# Reading a Designed Antibody Interface, Replacement by Replacement

The target is the HMA domain-containing protein from Calidithermus: MSALSRIKRIIVTLSGPNLKAAQLERLRAELEALPGVIGAFISAQTEMAHVVFDSERIKWAQIQKRLEEAGLEVKTLGLGGEHLDPLRAQGA

The starting antibody Fv, a VH and VL pair: VH: QVQLVESGGGVVQPGRSLRLSCAASGFTFSDYIMHWVRQAPGKGLEWVAVIWYDGSNKYYTDSVKGRFTISRDNSKNTLYLQMNTLRAEDTAVYYCARDLGDEDEYDLYGMDVWGKGTTVTVSS VL: DIQMTQSPSSLSASVGDRVTITCRASQSIYIFLNWYQQKPGKAPKLLIYAARSLQSGVPSRFSGSGSGTDFTLTISSLQPEDFATYYCQQDLLIPYTFGGGTKVEIK

Modelled complex:
């Protein structure tokens, strides 16, 4: 674990009715413009986003809100909210 | 005690299929993202595929897309790689590997547990 | 895809030497770089994650440094058991590419 690092990365999968490349590129650029976001990568082909940020300048909740405001559903990689019941949340 | 054991390798002709299995023990398999990594004889490591803990998301390196399918059965603690339309360049030792996500930091932490590998040889 | 270039491809050193292996990414991967050790006939072993975080059970003579595109694995005092091939690997973007490896031989 990177216990001493301020730099965090969150990997999410995206879904939504309109994952068009031009819209995703605008969103990517908007995310990178947020104070505290260091880099953002969004791919329509993989339906994934990777967001690298300074955790002392911005919180994931703020980044996630911006993604959701763009009309995207966000599923994070094996993370916080899911730790309450991630083990039993099989793809059943 | 934490262990991954691959099986299903063998010698096959080009165009044939093989299914690799990776049996996990000593940890809660459904908590982990799993990878396949291969190594051709005398060559370096090549990442092949990854699957999310619930089996819902699967991703592949370009050279195997459309031919290989990663899957998991969490009730059997088993990871699979279905390899169709095999080619000579698929000849390698195939490793399964566990990746630990960080619940507090939403991050990948490298492949911390590896199996000992199973050998696939594709030859005419 | 992000290319990972390791150098040197091989090196020889004496027990006790400081050994440095470098890894360069074709674009910034920030700190999302892992180091693995592989001994002949064995599976790889994770040494370092997130560029500089030492994996549990790995001797403190191993250290990682760097960020962005240029990364270094250092062995401060080479031991006979460090004869192995070392790989860097980025885990920022799929596909999660490895470097070509650095073979370390003990004189």
């Amino acid at each position: 674990m990177s216990a001493l690092s301020r730099i965090k990365r969150i990997i999410v999968t995206l879904s939504g009715p309109n994952l068009k490349a031009a819209q995703l590129e605008r969103l990517r650029a908007e995310l990178e413009a947020l104070p505290g976001v260091i880099g953002a990568f969004i791919s329509a082909q993989t339906e994934m986003a990777h967001v690298v940020f300074d955790s002392e300048r911005i919180k994931w909740a703020q980044i996630q809100k911006r993604l959701e405001e763009a009309g995207l559903e966000v599923k994070t990689l094996g993370l916080g909210g899911e730790h309450l019941d991630p083990l039993r949340a099989q793809g059943a | 005690q934490v262990q991954l054991v691959e099986s299903g390798g063998g010698v096959v002709q080009p165009g044939r299929s093989l299914r690799l299995s990776c049996a996990a023990s000593g940890f809660t398999f459904s908590d982990y993202i799993m990878h396949w990594v291969r190594q051709a004889p005398g060559k370096g490591l090549e990442w092949v595929a990854v699957i999310w803990y619930d089996g819902s998301n699967k991703y592949y390196t370009d050279s195997v897309k459309g031919r290989f399918t990663i899957s998991r059965d969490n009730s059997k603690n088993t990871l699979y790689l279905q390899m169709n339309t095999l080619r000579a360049e698929d000849t390698a030792v195939y490793y399964c590997a566990r990746d630990l996500g960080d619940e507090d930091e939403y991050d990948l932490y490298g492949m911390d547990v590896w199996g000992k590998g199973t050998t696939v040889t594709v030859s005419s | 895809d992000i290319q990972m270039t390791q150098s040197p491809s091989s090196l020889s050193a004496s027990v006790g030497d400081r050994v440095t292996i470098t890894c360069r990414a074709s674009q910034s991967i920030y700190i999302f770089l892992n180091w693995y050790q592989q001994k002949p006939g064995k599976a790889p072993k994770l040494l370092i994650y997130a560029a500089r975080s030492l994996q549990s059970g790995v001797p403190s003579r191993f250290s990682g440094s760097g960020s962005g595109t240029d990364f270094t694995l250092t062995i401060s005092s080479l031991q006979p058991e460090d004869f192995a091939t070392y790989y860097c690997q980025q885990d920022l973007l799929i596909p999660y590419t490895f470097g070509g490896g650095t073979k370390v031989e003990i004189k």

Everything below, structures and outcomes alike, was computed; nothing was measured in an assay. Residues are numbered sequentially along each chain shown.

## 1. VH Y53S and VH E105Y

In the starting design, the first parent, VH Y53 lay against target G78, and VH E105 formed a salt bridge with target K8. The mutant replaced both, with VH Y53S and VH E105Y. The pair was predicted to be tolerated, with affinity about unchanged, so the parent stayed as it was. S53 kept its contact with G78, while Y105 lost the salt bridge and only grazed L84 and A89. The pose shifted, and a new backbone H-bond between VH D31 and G80 may have offset the lost charge pair.

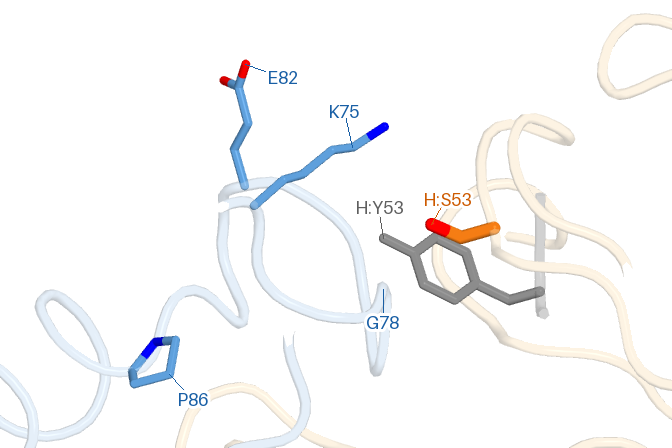
Close-up of VH Y53S, with the old side chain in gray, the new one in orange and target residues K75, G78, E82 and P86 in blue. The close-ups each come from a single predicted structure, whose polar contacts are dashed; only those that persist from model to model count as bonds in the text.

## 2. VH D54E, VH D107S, VL Y30S and VL A50L

VH D54 formed a salt bridge with target K75, and VH D107 both paired with and lay against target R9. VL Y30 rested on target I38, F41 and V52; VL A50 had no steady contact. With VH D54E, VH D107S, VL Y30S and VL A50L together, the mutant was expected to reduce affinity, and the parent was kept. The model gave no reliable placement for it, so its new contacts are unknown. Losing the charge opposite R9 may have contributed, but four replacements cannot be separated.

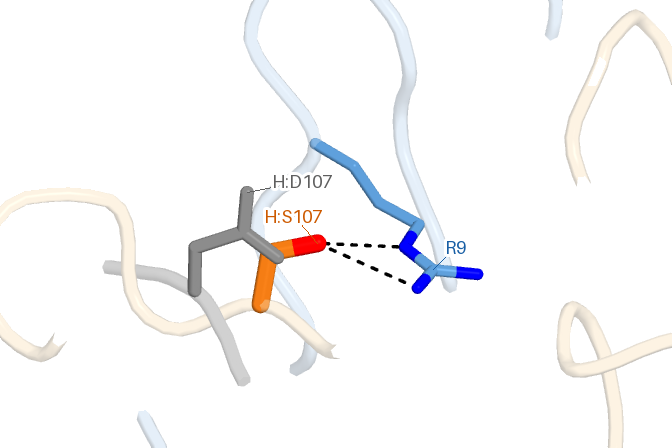
Close-up of VH D107S, with target residue R9.

## 3. VL Q27V and VL R52N

VL Q27 had no steady target contact, and VL R52 only brushed target S5. The replacements VL Q27V and VL R52N were predicted to be tolerated, leaving affinity about level and the parent unchanged. Neither new side chain held a steady contact. The pose shifted, costing VH I33 its contact with L77, and VH W52 and VH N57 theirs with T13. The near-neutral result probably reflects how little the two original side chains had contributed.

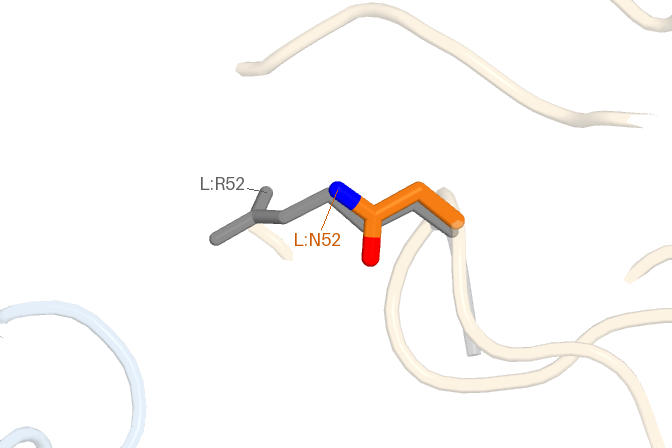
Close-up of VL R52N, the old binder laid onto the new pose, with no target residue close enough to be drawn.

## 4. VH D54E and VL I31K

VH D54 again started from its salt bridge with target K75, while VL I31 lay against target I7. The mutant combined VH D54E with VL I31K. It was predicted to be advantageous and became the parent, carrying both replacements forward. The K31 side chain formed H-bonds to the backbone of L4 and I7 and rested on L4. E54 had no steady contact in this model, and the shifted pose cost VH I33 and VH W52 some of their packing. The new polar contacts of K31 are the likelier reason, although D54E was not tested apart.

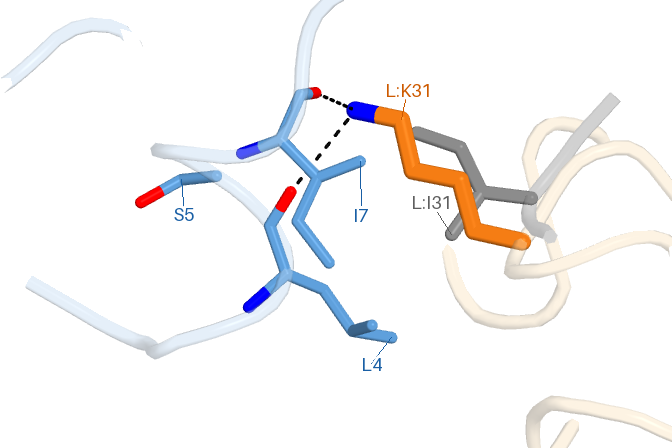
Close-up of VL I31K, with target residues L4, S5 and I7.

## 5. VH D107A and VL F32L

VH D107 held its salt bridge with target R9, and VL F32 lay against target R9 and V52. VH D107A and VL F32L were introduced together. This mutant was predicted to be severely damaging, and the parent stayed. No trustworthy pose emerged, so there are no new contacts to read. Alanine has no charge to pair with R9, a plausible cause, though the loss of the aromatic ring at VL 32 could also have mattered.

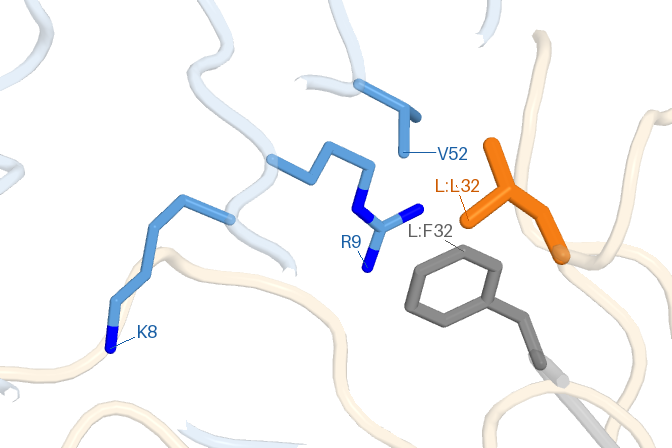
Close-up of VL F32L, with target residues K8, R9 and V52.

## 6. VH N57M and VL Q27V

VH N57 made slight contact with target T13 and L77, and VL Q27 grazed target F41. The replacements were VH N57M and VL Q27V. Affinity was expected to fall, so the parent was retained. Yet M57 rested more fully on T13 and L77, while V27 had no steady contact. The pose shifted, but the listed contacts do not explain the loss.

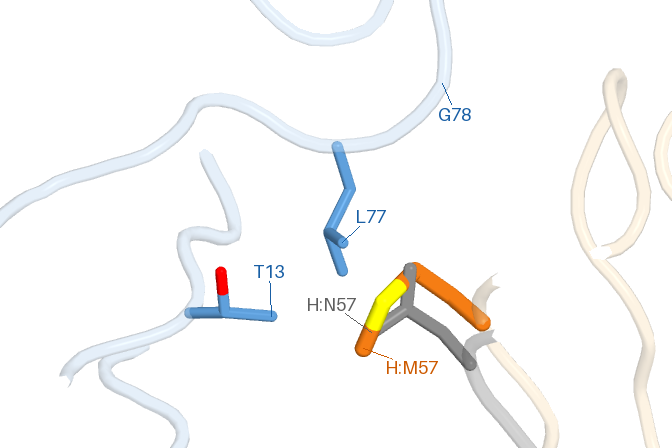
Close-up of VH N57M, with target residues T13, L77 and G78.

## 7. VH D31M and VL Y96P

In this parent VH D31 had no steady target contact, and VL Y96 merely grazed target H50. The mutant carried VH D31M and VL Y96P. It was expected to enhance affinity and became the new parent, keeping both replacements. M31 lay against L84 and D85 and shared a backbone H-bond with G81, while P96 touched nothing steadily. Nearby, VH T28 gained H-bonds to D85 and VH Y32 settled on E82, though VH Y59 lost T46. The larger, nonpolar side chain at VH 31 may have helped, but Y96P came with it.

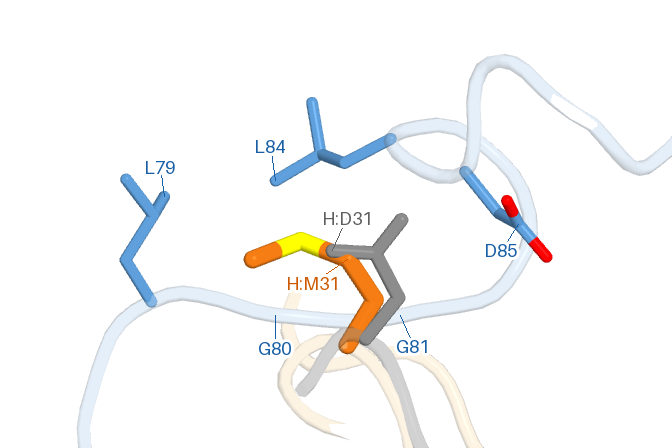
Close-up of VH D31M, the old binder laid onto the new pose, with target residues L79, G80, G81, L84 and D85.

## 8. VH W52D and VH Y59H

VH W52 lay against target I11 and L77; VH Y59 had an H-bond to target T13 and rested on M48. VH W52D and VH Y59H were made together. The mutant was predicted to be tolerated, at roughly equal affinity, and the parent did not change. D52 only skimmed L77 and G78, whereas H59 preserved both of Y59's contacts. VH I33 and VH L108 now reached L77, and the VH N57 side chain formed an H-bond to the backbone of T76. These gains may have compensated for the lost tryptophan surface.

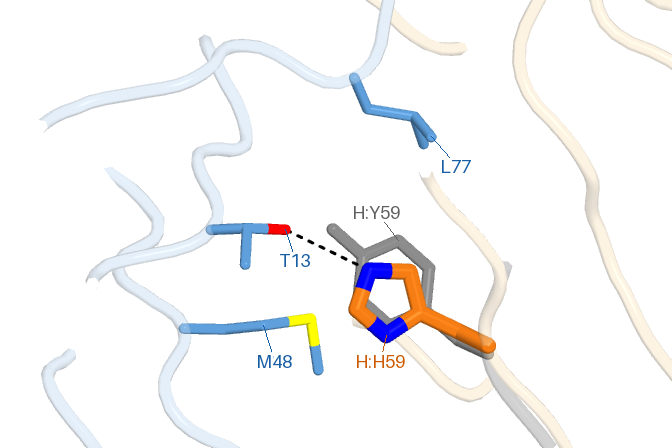
Close-up of VH Y59H, with target residues T13, M48 and L77.

## 9. VH M31D and VH E103S

VH M31 shared its backbone H-bond with target G81 and lay against L84 and D85, while VH E103 touched target G80 and H83 lightly. The replacements were VH M31D, restoring the starting residue, and VH E103S. Together they were predicted to be damaging, so the parent remained. D31 lost its steady contacts, S103 only brushed L79 and L84, and the H-bonds from VH T28 to D85 disappeared as the pose shifted. Loss of methionine's nonpolar surface is a reasonable explanation, with E103S a possible contributor.

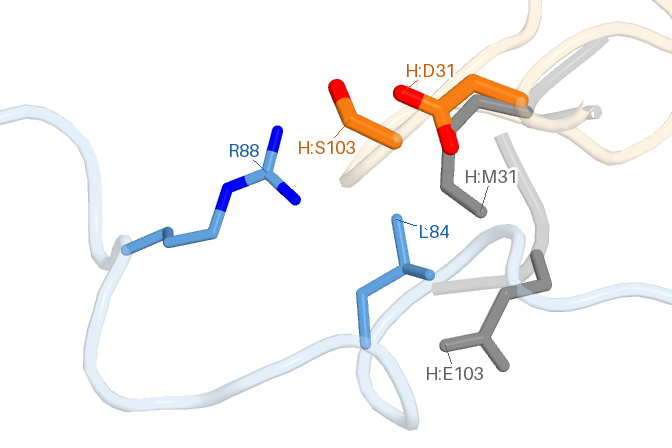
Close-up of VH M31D and VH E103S, the old binder laid onto the new pose, with target residues L84 and R88.

## 10. VH I33A, VH W52D, VH Y59H and VH D99F

VH I33 and VH D99 had no steady target contact here. VH W52 lay against target I11 and L77, and VH Y59 engaged T13 and M48. The mutant joined VH I33A and VH D99F to the earlier pair, VH W52D and VH Y59H. It was predicted to be advantageous, and all four replacements passed into the new parent. D52 rested on L77, H59 kept T13 and M48, A33 grazed L77 and F99 grazed R9. In the shifted pose VH D107 gained a salt bridge with K8, a likely benefit. Since W52D and Y59H alone had been about neutral, the gain probably needed I33A, D99F or both.

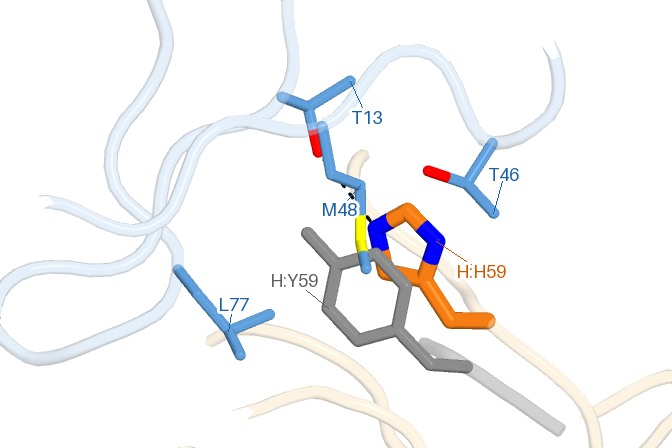
Close-up of VH Y59H, with target residues T13, T46, M48 and L77.

## 11. VH D104G and VH L108A

VH D104 had no steady contact, while VH L108 lay against target R9. With VH D104G and VH L108A, the mutant was expected to reduce affinity, and the parent held. A108 barely reached R9, G104 skimmed H83, and VH Y53 lost its contact with G78. Alanine's smaller side chain may have left too little surface against R9, though D104G was not isolated.

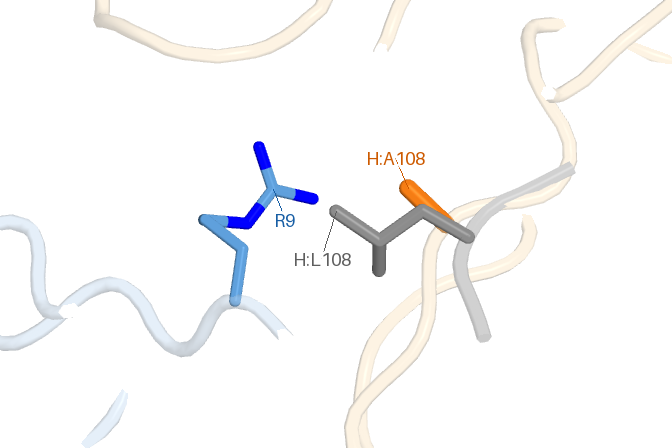
Close-up of VH L108A, with target residue R9.

## 12. VH M31D and VH D102E

VH M31 now rested on target L79, which VH D102 touched only lightly. The replacements were VH M31D and VH D102E. Their combination was predicted to be damaging, leaving the parent in place. D31 made only slight contacts with L79, G80 and H83, E102 brushed H83, and the VH T28 backbone H-bond to D85 was lost. A charged aspartate is probably a poorer neighbor for L79 than methionine.

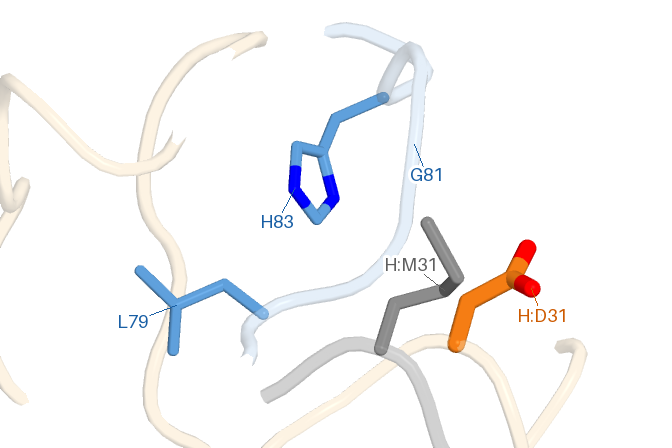
Close-up of VH M31D, with target residues L79, G81 and H83.

## 13. VH Y32N and VL K31Y

VH Y32 lay against target D85 and formed an H-bond to it. The VL K31 side chain had H-bonds to the backbone of target L4 and I7 and rested on both. VH Y32N and VL K31Y were tried together. Affinity was expected to drop, so the parent was unchanged. Y31 kept I7 but lost L4, and N32 only grazed G80 and G81. VH A33 and VH F99 gained L79, but VH T28 lost its H-bond to D85. Weakened contact with D85 may account for the result, though the two replacements cannot be separated.

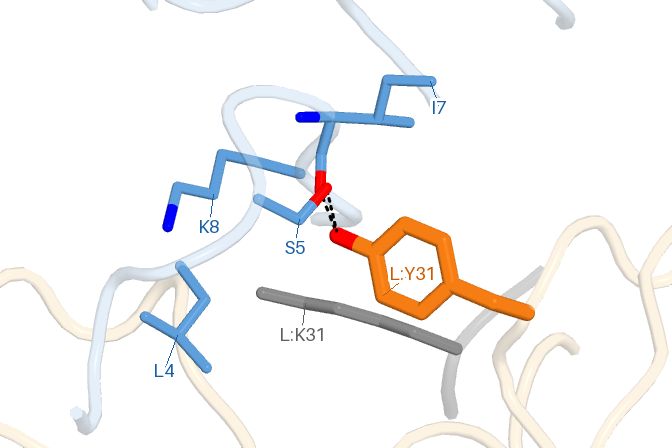
Close-up of VL K31Y, with target residues L4, S5, I7 and K8.

## 14. VH L100F, VH Y106L, VH D107S and VL L92D

VH Y106 rested on target K8, I10 and W60, and VH D107 formed a salt bridge with K8. VL L92 had a backbone H-bond to target R9 and lay against F41; VH L100 just touched R88. The mutant carried VH L100F, VH Y106L, VH D107S and VL L92D. It was predicted to be severely damaging, and the parent was kept. The model offered no dependable pose. Loss of the charge pair with K8 is one plausible cause among four replacements.

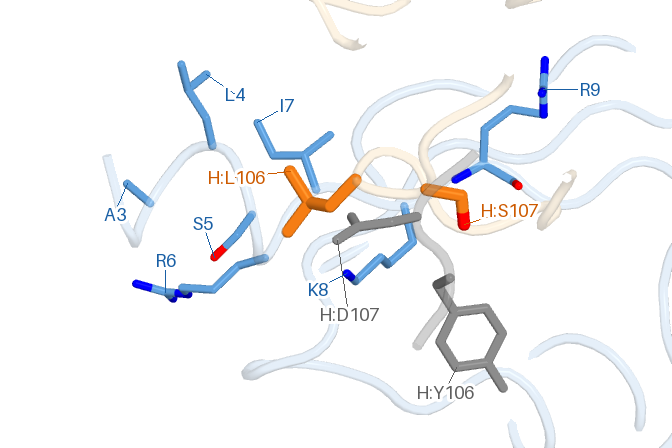
Close-up of VH Y106L and VH D107S, the mutant laid onto the parent's pose, with target residues A3, L4, S5, R6, I7, K8 and R9.

## 15. VH D107G and VL L93R

VH D107 paired with target K8, and VL L93 lay against target F41 and H50. The replacements were VH D107G and VL L93R. A large loss of affinity was expected, and the parent stood. Again the new contacts could not be placed reliably. Glycine has no side chain to pair with K8, which may explain much of the loss, but L93R also put a charge where a nonpolar residue had been.

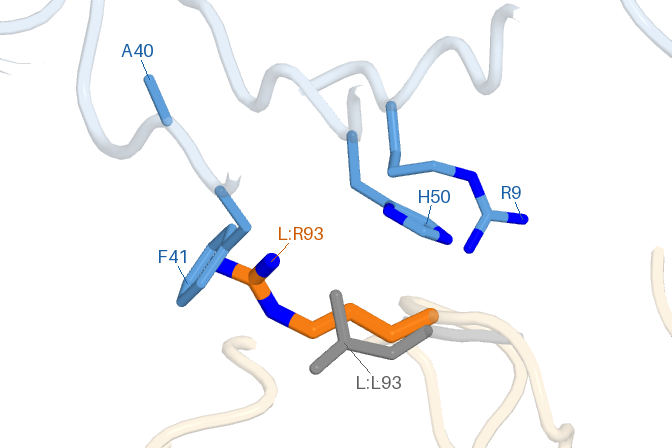
Close-up of VL L93R, the mutant laid onto the parent's pose, with target residues R9, A40, F41 and H50.

## 16. VH Y53Q and VH L100D

VH Y53 rested on target G78, L79 and G80, while VH L100 grazed R88. The mutant introduced VH Y53Q and VH L100D. It was predicted to be tolerated, with affinity near the parent's, and the parent was not replaced. Q53 kept only G78, and D100 lightly touched L79, G80, G81 and E82. VL L92 gained contact with R9 as VL Y30 lost F41. These small exchanges may have roughly balanced.

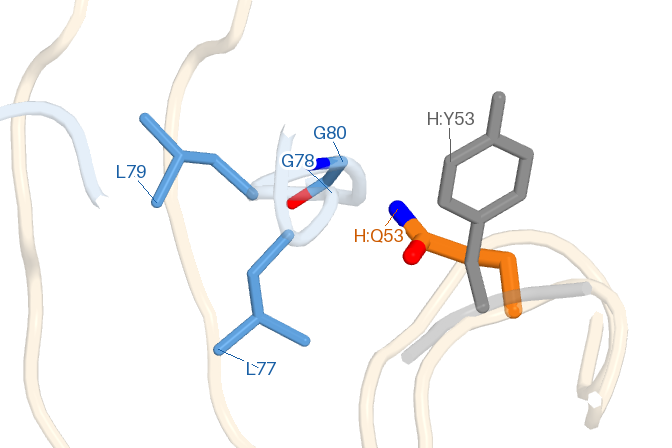
Close-up of VH Y53Q, with target residues L77, G78, L79 and G80.

## 17. VH S56R, VH Y106D, VL Q27Y and VL K31F

VH S56 had an H-bond to target K75, and VH Y106 rested on K8, I10 and W60. VL Q27 grazed F41, and VL K31 held L4 and I7 through H-bonds and packing. The replacements were VH S56R, VH Y106D, VL Q27Y and VL K31F. Together they were predicted to be severely damaging, so the parent remained. R56, D106 and Y27 had no steady contact; F31 still rested on L4 and I7 but lost the H-bonds. Aspartate lacks the aromatic surface that Y106 had offered I10 and W60, a likely factor, though not an isolated one.

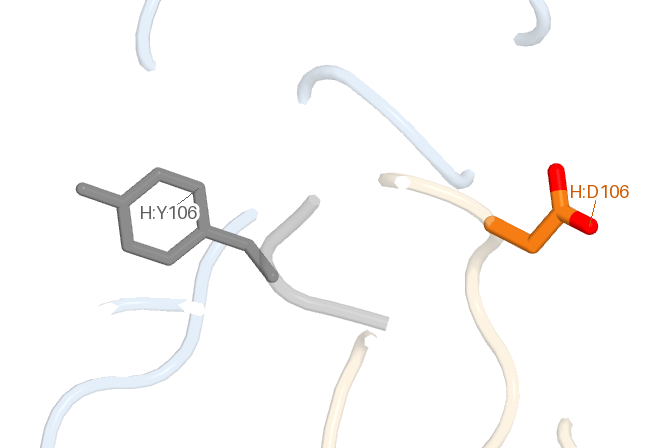
Close-up of VH Y106D, the old binder laid onto the new pose, with no target residue close enough to be drawn.

## The final design

The best design overall was the mutant from section 10. Relative to the start it carried VH D31M, I33A, W52D, D54E, Y59H and D99F, and VL I31K and Y96P. Its affinity was expected to be far better than the starting design's, with moderate confidence in the modelled interface.

VH: QVQLVESGGGVVQPGRSLRLSCAASGFTFSMYAMHWVRQAPGKGLEWVAVIDYEGSNKHYTDSVKGRFTISRDNSKNTLYLQMNTLRAEDTAVYYCARFLGDEDEYDLYGMDVWGKGTTVTVSS VL: DIQMTQSPSSLSASVGDRVTITCRASQSIYKFLNWYQQKPGKAPKLLIYAARSLQSGVPSRFSGSGSGTDFTLTISSLQPEDFATYYCQQDLLIPPTFGGGTKVEIK

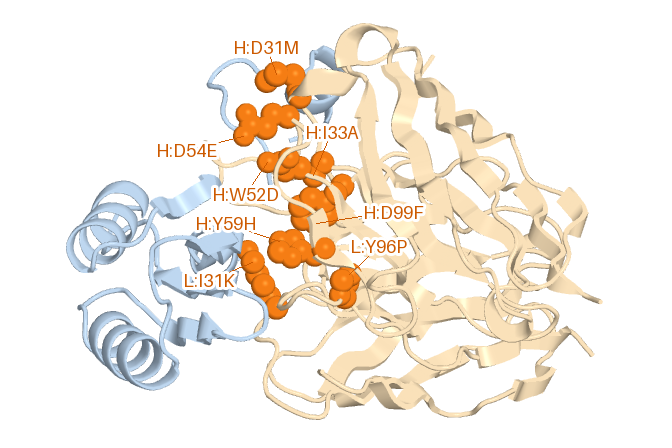
The whole final complex, with the target in pale blue, the binder in pale orange and the side chains that differ from the start as orange spheres.

## What this target wants from a binder

The predictions favored an acid at VH 107, facing the basic target residues R9 and K8. Serine, alanine and glycine there all accompanied losses, mostly large, though always beside other replacements. They also favored tyrosine at VH 106, against K8, I10 and W60; leucine and aspartate each appeared in severely damaging mutants. At VH 108, leucine looked better than alanine against R9.

Near target L79 and D85, methionine at VH 31 was favored over aspartate in three separate comparisons, each with a different partner. Tyrosine at VH 32 suited D85. Asparagine at VH 57 looked preferable to methionine, for reasons the contacts did not show.

In VL, lysine at 31 suited the exposed backbone of L4 and I7; tyrosine and phenylalanine appeared only in poorer mutants. Aromatic residues at VL 30 and 32, and leucines at 92 and 93, remained the safer choices around R9, F41, H50 and V52, although none was tested alone.

Other positions were more forgiving. Serine or glutamine at VH 53 was tolerated in combination, as was the loss of the acid at VH 105. Aspartate at VH 52 and histidine at VH 59 were neutral as a pair and belonged to the best design. An acid at VH 54 fit K75, with glutamate pairing to it in the final model.

Above all, the predictions advised against removing the acid at VH 107 or the aromatic ring at VH 106, and against putting a charge in place of the VL leucines that meet F41.